Scientist: The target is a SUKH-4 immunity protein from Streptomyces, and the binder is a 70-residue minibinder.

Target sequence: MTTYDQLTEWAGLGHVTRAGQNVVAGWRIPGFMKAQLVEVGIPLAPRLIERVVMQSEAEPVLLTSRGPLYRLTEQTDPDDQAERSSFGVEPETGAVYFVMPDGEAWFANSGVGVWLDVLHHYGSRVTASELLSEPDGPEEYLSDEEEERAFAELNRLAEELKEIDPTAFNGCEGLLWPGLLDRWLY

Starting design: SLYSLFYKDAFEREANYYIGYAEGRLEELRNDGEATPEEIAEQEHHLEKLRTEFAAYDKKYGPYRKTKPQ

Predicted structure:
């Protein structure tokens, strides 16, 4: 089980937001998942999470191709500053989706707990790696030897995330994590 | 860009941006009187790698990418 302190180690002080008990109390998701949002919190995460934006409204307000979701986060597309993406949690099931600016919902994880565990492994590995930093433009690229090591790091990370939540890696269609990791270098 | 993971037009623009930059750089090296054969060969290899890897990703995920609505 991922903890607030574990997330803080790589995300940094002030970069993990625990939900207020009153904020999520009215949400229609399993009670243990509300406890996870309150006790563990949501980290800011490279490429995926710029802000944590949970709201106290009992009805989900993030309108998507999967129906209304409870918004968890917001982040700006690095290639289009006018566009916003969000993680959202599905009522009743607690499944977590990554929602594109046009409302398309892409499956991320089967529940809040595994989503936080996946974020922890993702964030800790990416922030510690010299090889997985975003390049400073198209003129920067890895040598063949560095690229091979970077692919090995990404494959190891993908295997770890799949062990935490196998449903996140079941195919190629509509899944956040396989697409993100396979696209990382190219 | 995350958007390029899901949309055909976004992927194509990003791939063309990186490939086009690499093509331009190769042309500059070929026209530079001080570029070494090793520098030119390295840039040629980089360009081939970009083309190969973007094509491999497109083959794997292309059937599932969407055309962005107007």
């Amino acid at each position: 089980m991922t903890t607030y302190d574990q997330l803080t180690e790589w995300a940094g002080l002030g970069h993990v937001t625990r939900a207020g008990q009153n904020v999520v109390a009215g949400w229609r998701i399993p009670g243990f998942m509300k406890a996870q949002l309150v006790e563990v919190g949501i980290p800011l995460a490279p490429r995926l999470i710029e802000r944590v934006v949970m709201q106290s409204e009992a009805e989900p307000v993030l309108l998507t191709s999967r129906g209304p979701l409870y918004r968890l986060t917001e982040q700006t597309d690095p290639d289009d500053q006018a566009e916003r993406s969000s993680f959202g949690v599905e009522p009743e099931t607690g499944a977590v989706y990554f929602v594109m600016p046009d409302g398309e919902a892409w499956f991320a994880n089967s529940g809040v707990g595994v989503w936080l565990d996946v974020l922890h492994h993702y964030g800790s590995r990416v922030t510690a790696s010299e090889l997985l930093s975003e390049p400073d433009g198209p003129e920067e690229y890895l040598s063949d030897e560095e690229e091979e090591r970077a692919f090995a790091e990404l494959n190891r990370l993908a295997e770890e995330l799949k062990e935490i939540d196998p449903t996140a890696f079941n195919g190629c269609e509509g899944l956040l994590w396989p697409g993100l990791l396979d696209r990382w270098l190219y | 860009s995350l958007y390029s993971l899901f949309y055909k037009d976004a992927f194509e623009r990003e791939a063309n941006y990186y490939i086009g930059y690499a093509e331009g750089r190769l042309e500059e090296l070929r026209n530079d009187g001080e570029a070494t054969p090793e520098e030119i060969a390295e840039q040629e290899h980089h360009l081939e790698k970009l083309r190969t890897e973007f094509a491999a990703y497109d083959k794997k995920y292309g059937p599932y990418r969407k055309t962005k609505p107007q």

How do they fit together?

Colleague: All the structures and binding changes here are computed predictions rather than observations. Around the binder's first helix, Leu2, Tyr3, Phe6 and Tyr7 cover a patch including target Phe98, Met100 and Trp106. In the second helix, Glu14 pairs with target Arg183, while tyrosines gather around target Pro138. The third runs past target Asp144, Glu147 and Tyr186 to Asp182.

Scientist: Call the best design so far the parent sequence. Where does Tyr17Asp + Tyr61Gly stand against it?

Colleague: Behind it, in the prediction. Binder Tyr17 rests against target Pro138, and Tyr61 hydrogen-bonds to target Asp182 and the Pro178 backbone. Neither replacement keeps a steady contact, and glycine may also loosen the third helix. Either mutation could be responsible.

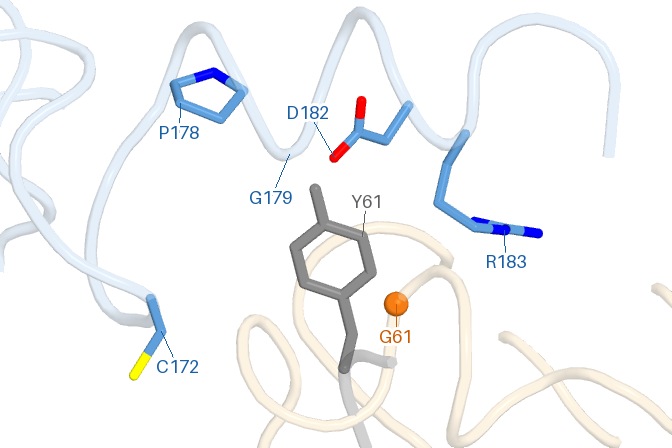
Tyr61Gly near target Cys172, Pro178 and Asp182, with the old side chain gray, the new residue orange and target residues blue. Here and below, any dashes link polar atoms that lie close in one sampled model; the text goes by what most predictions agree on, which may be fewer bonds.

Scientist: How does Phe6Gln + Leu50Phe compare?

Colleague: It is predicted to underperform by a wide margin. Binder Phe6 lies against target Met100 and Trp106, and Leu50 against target Tyr186. The variant cannot be placed reliably, but polar glutamine may suit that greasy patch poorly, and phenylalanine could crowd Tyr186.

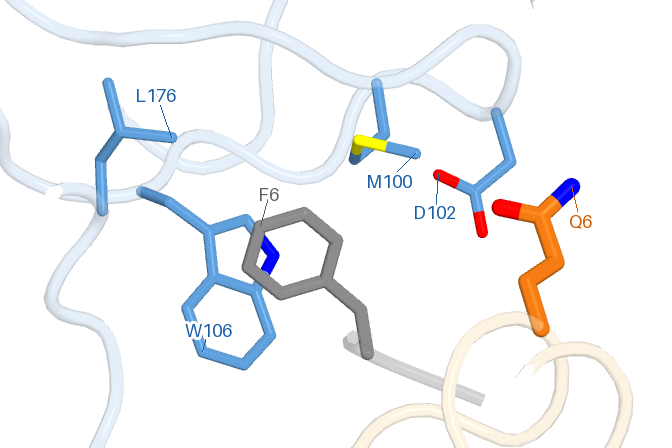
Phe6Gln laid onto the parent's pose, beside target Met100, Trp106 and Leu176.

Scientist: Is Phe6Tyr + Tyr61Arg an upgrade?

Colleague: No, a large predicted downgrade, with no dependable binding arrangement. Tyrosine adds a hydroxyl where binder Phe6 meets nonpolar surface. Arginine could in principle pair with target Asp182, but may not reproduce the fit of the Tyr61 ring against target Cys172 and Gly179.

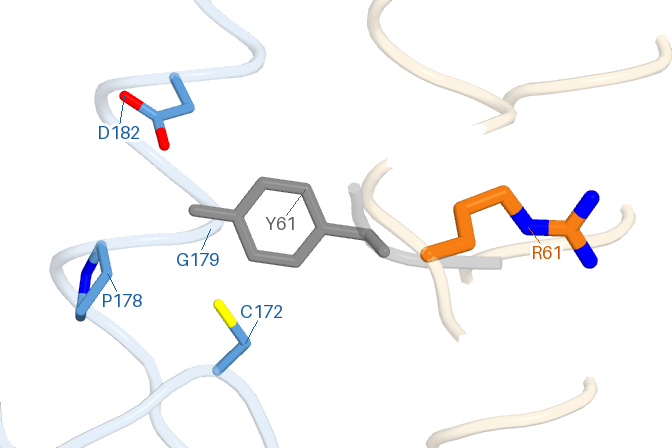
Tyr61Arg laid onto the parent's pose, beside target Cys172, Gly179 and Asp182.

Scientist: Is Glu14Val + Glu53Ser neutral for binding?

Colleague: No, it is computed to be very detrimental. The new contacts are uncertain, but valine cannot keep Glu14's salt bridge to target Arg183, and serine offers less side chain than Glu53 to lay against target Tyr186.

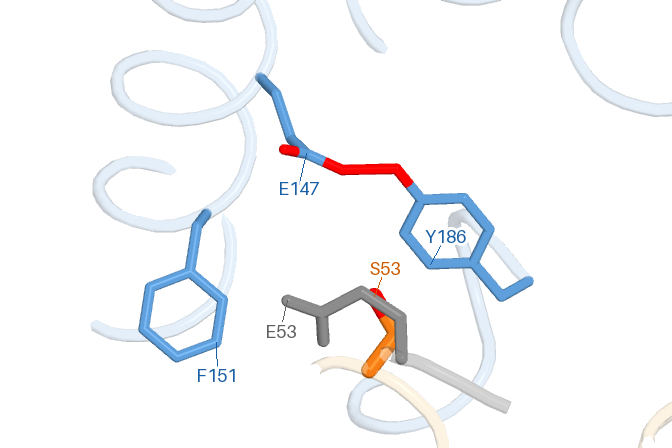
Glu53Ser with target Glu147, Phe151 and Tyr186.

Scientist: Where does Phe6Met + Glu42Leu land?

Colleague: Far behind the parent sequence, as modelled. Binder Met6 keeps target Trp106 but trades Met100 for Glu104, and binder Leu5 shifts from target Leu180 to Trp106. A flexible chain may seat this helix less well than a ring. Binder Glu42 only grazes target Tyr141, and leucine there finds no lasting partner.

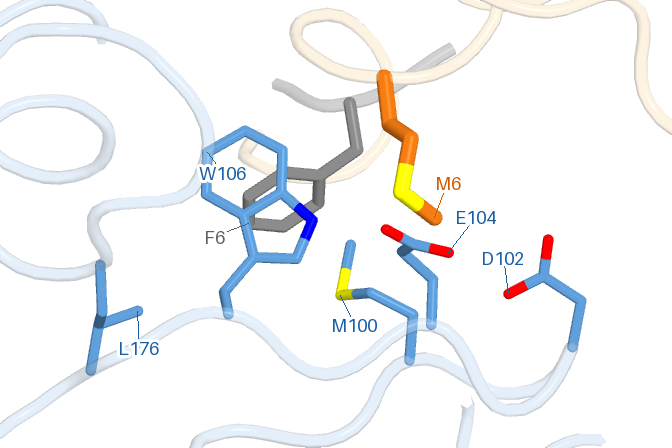
Phe6Met with target Met100, Glu104 and Trp106.

Scientist: How would you rate Leu5Tyr + Lys60Arg?

Colleague: It is expected to underperform badly, and its placement is unresolved. Binder Leu5 sits against target Leu180 and Arg183, where tyrosine may be too bulky. Binder Lys60 touches target Cys172 and pairs with Asp182; arginine preserves the charge but changes its shape and reach.

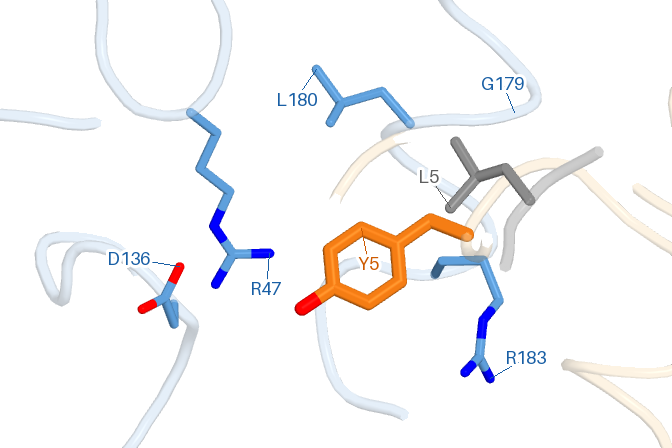
Leu5Tyr with target Gly179, Leu180 and Arg183.

Scientist: Is Leu5Asn + Glu53His an upgrade?

Colleague: Yes, a predicted upgrade, and it becomes the parent sequence. Binder Asn5 gives up target Leu180, stays against Arg183 and hydrogen-bonds to the Gly179 backbone. Binder His53 keeps target Tyr186, adds Phe151 and hydrogen-bonds to Glu147. Removing a negative charge near that glutamate plausibly helps. Binder Leu2 also moves onto target Leu176 and Leu180, though Phe6 leaves target Met100. Neither mutation can be credited alone.

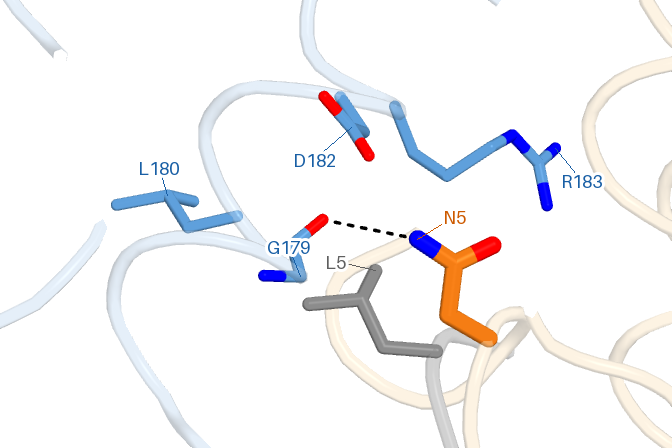
Leu5Asn with target Gly179, Leu180 and Arg183.

Scientist: On that parent, is Tyr7Glu + Leu50Val neutral?

Colleague: No, it is strongly detrimental in the prediction, which yields no trustworthy pose. Binder Tyr7 hydrogen-bonds to target Asp102 and touches Glu104, so glutamate would probably be repelled by both. Valine may also fall short of target Tyr186, which Leu50 reaches.

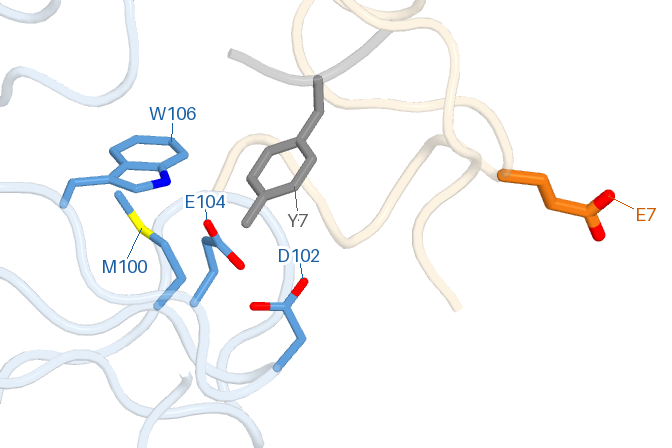
Tyr7Glu laid onto the parent's pose, beside target Asp102 and Glu104.

Scientist: Where does Tyr7Met + His53Phe stand?

Colleague: Far behind in predicted binding. Its geometry is uncertain, but neither new side chain can make the old hydrogen bond, from binder Tyr7 to target Asp102 or from binder His53 to target Glu147. Nonpolar bulk may be a poor substitute beside these acids.

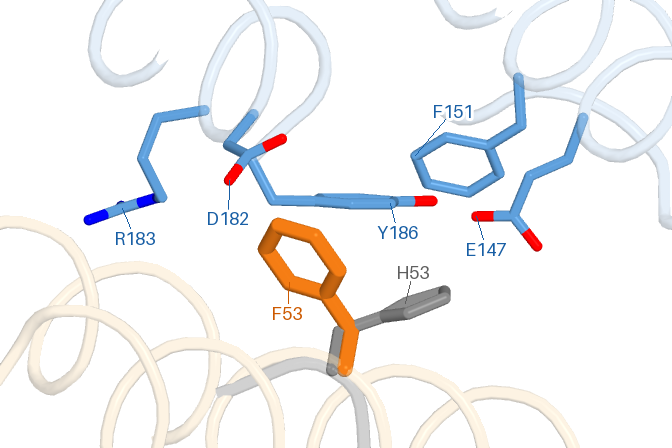
His53Phe laid onto the parent's pose, beside target Glu147, Phe151 and Tyr186.

Scientist: Evaluate Phe6Leu + Tyr18Arg for me.

Colleague: It is predicted to underperform heavily. Binder Leu6 retains target Trp106 but loses Gly174 and Leu175. Binder Arg18 leaves target Pro138 and hydrogen-bonds to the backbone of Leu185 and Tyr186, while binder Glu14 loses its salt bridge to target Arg183. The new bonds apparently fail to cover those losses.

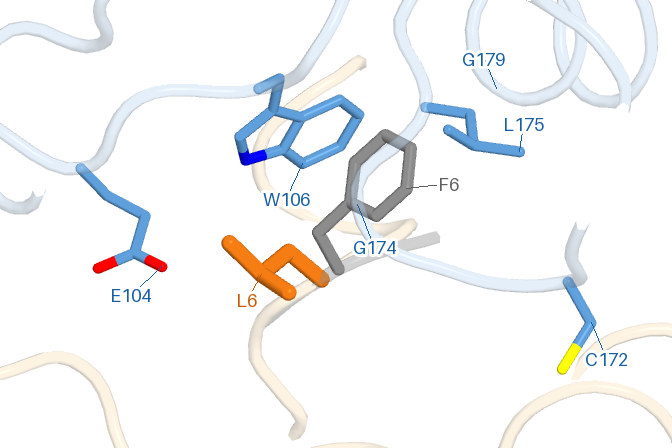
Phe6Leu with target Trp106, Gly174 and Leu175.

Scientist: Would Tyr7Asn + His45Asn be an upgrade?

Colleague: No, a steep downgrade as computed. Binder Asn45 preserves histidine's hydrogen bond to target Asp144, but Asn7 loses hold of target Asp102 and Glu104. That suggests asparagine is too short at position 7, although this round does not isolate it.

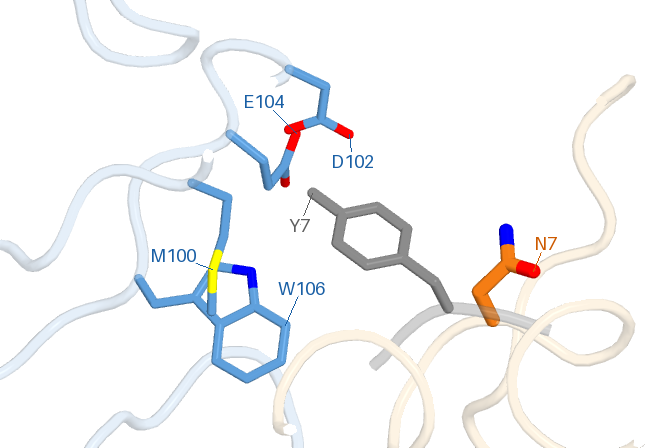
Tyr7Asn with target Met100, Asp102 and Glu104.

Scientist: Is Tyr7Phe + Glu14Gln a neutral change?

Colleague: No, it is predicted to be highly detrimental, and how it docks is unclear. Both mutations roughly preserve shape, but phenylalanine lacks the hydroxyl for target Asp102, and glutamine lacks the charge for target Arg183. One or both polar interactions probably matter.

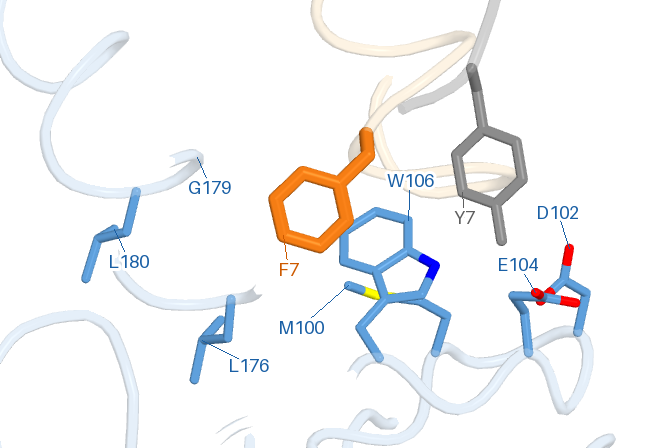
Tyr7Phe laid onto the parent's pose, beside target Asp102, Glu104 and Trp106.

Scientist: Where does Asn5Leu + His53Lys fall relative to the parent sequence?

Colleague: Far behind, by prediction. Restoring binder Leu5 regains target Leu180 but forfeits the backbone bond to Gly179. Binder Lys53 still touches target Phe151 and Tyr186, yet makes no bond to Glu147 despite its opposite charge. Well-placed hydrogen bonds may count for more here than greasiness or charge alone.

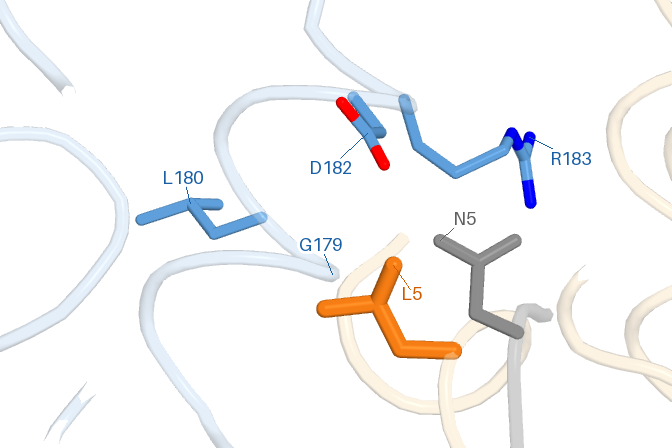
Asn5Leu with target Gly179, Leu180 and Arg183.

Scientist: How does Ser4Pro + Gly24Ser perform?

Colleague: It is expected to do much worse. Binder Pro4 touches target Arg183 but loses serine's hydrogen bond to it, and its rigid ring may alter the first helix. Binder position 24 has no persistent target contact with either residue.

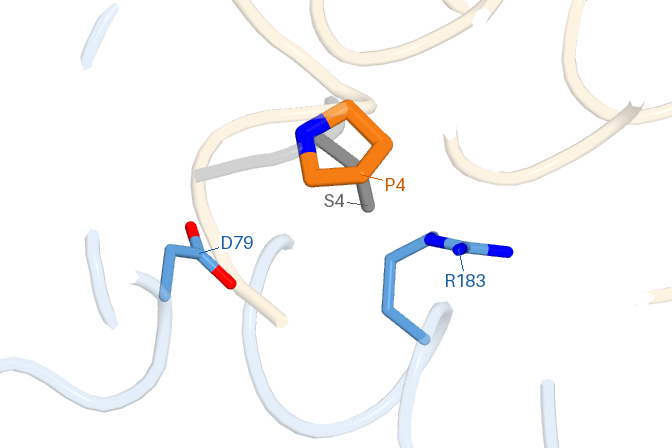
Ser4Pro with target Asp79 and Arg183.

Scientist: Is Arg13Lys + Thr67Val an upgrade?

Colleague: No, a large modelled downgrade. Binder Arg13 merely brushes target Asp79, and Lys13, Thr67 and Val67 have no steady target partner. Elsewhere, binder Leu2 loses target Leu176 and Phe6 loses target Gly174, but the contacts don't explain so large a drop.

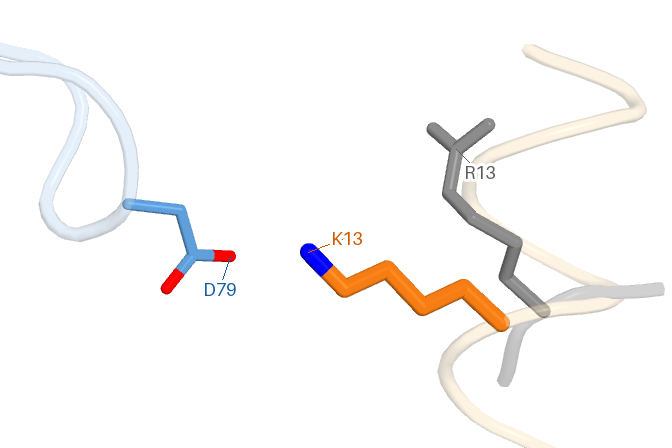
Arg13Lys with target Asp79.

Scientist: Is Asp9Glu + Arg65Phe neutral?

Colleague: No, it is predicted to be beneficial, and both mutations are carried forward. Neither position steadily touches the target, before or after. Elsewhere, binder Ser4 gains a backbone hydrogen bond with target Arg183 and Phe6 reaches target Leu176, while Leu2 loses target Leu176 and Leu180. Glutamate generally favors helices more than aspartate, so it may steady the second helix, but the contacts give no clear explanation.

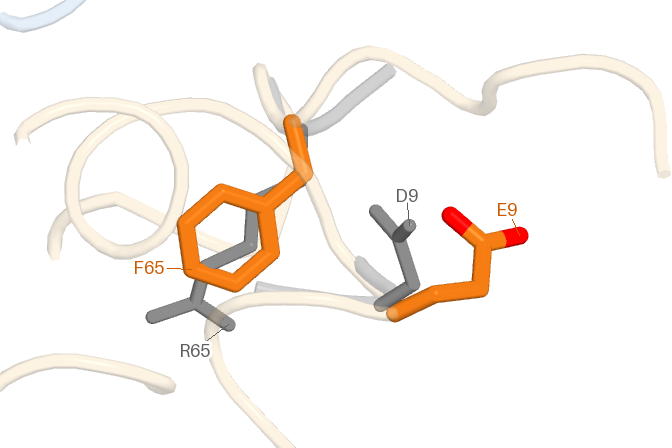
Asp9Glu + Arg65Phe, with no target residue near enough to draw.

Scientist: Which design comes out best overall?

Colleague: The one carrying Leu5Asn + Asp9Glu + Glu53His + Arg65Phe. It is predicted to bind far better than the start, with a confidently modelled interface.

Final design: SLYSNFYKEAFEREANYYIGYAEGRLEELRNDGEATPEEIAEQEHHLEKLRTHFAAYDKKYGPYFKTKPQ

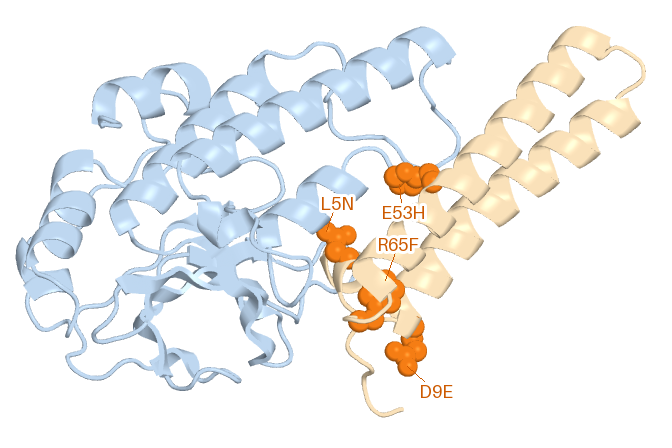
The whole final complex, with the target pale blue, the binder pale orange and side chains that differ from the start as orange spheres.

Scientist: So what does this target want from a binder?

Colleague: The predictions favor rings on its nonpolar patches, with well-placed polar groups alongside. Near the binder's N-terminus, that means Phe6 against target Met100, Trp106 and Leu176, Tyr7 reaching target Asp102, and small, polar Ser4 and Asn5 beside target Arg183. Binder Tyr17, Tyr18 and Tyr21 cover target Pro138.

Along the third helix, they favor Leu50, His53 and Phe54 around target Tyr186, with the histidine also meeting Phe151. Binder Lys49 pairs with target Asp144 and Glu147, while Lys60 and Tyr61 hold target Asp182. The hydrogen bonds from Asn5 to target Gly179 and His53 to target Glu147 are absent from the final model, as is Glu14's salt bridge, so those particular bonds are less certain.

Because the mutations come in pairs, each position's preference is an inference, and even residues away from the interface may matter. With that caution, the predictions favor keeping binder Glu14 and avoiding replacements for Phe6, Tyr7 or Tyr61, proline at position 4, a bulky ring at 5, and negative charge facing the target's acids.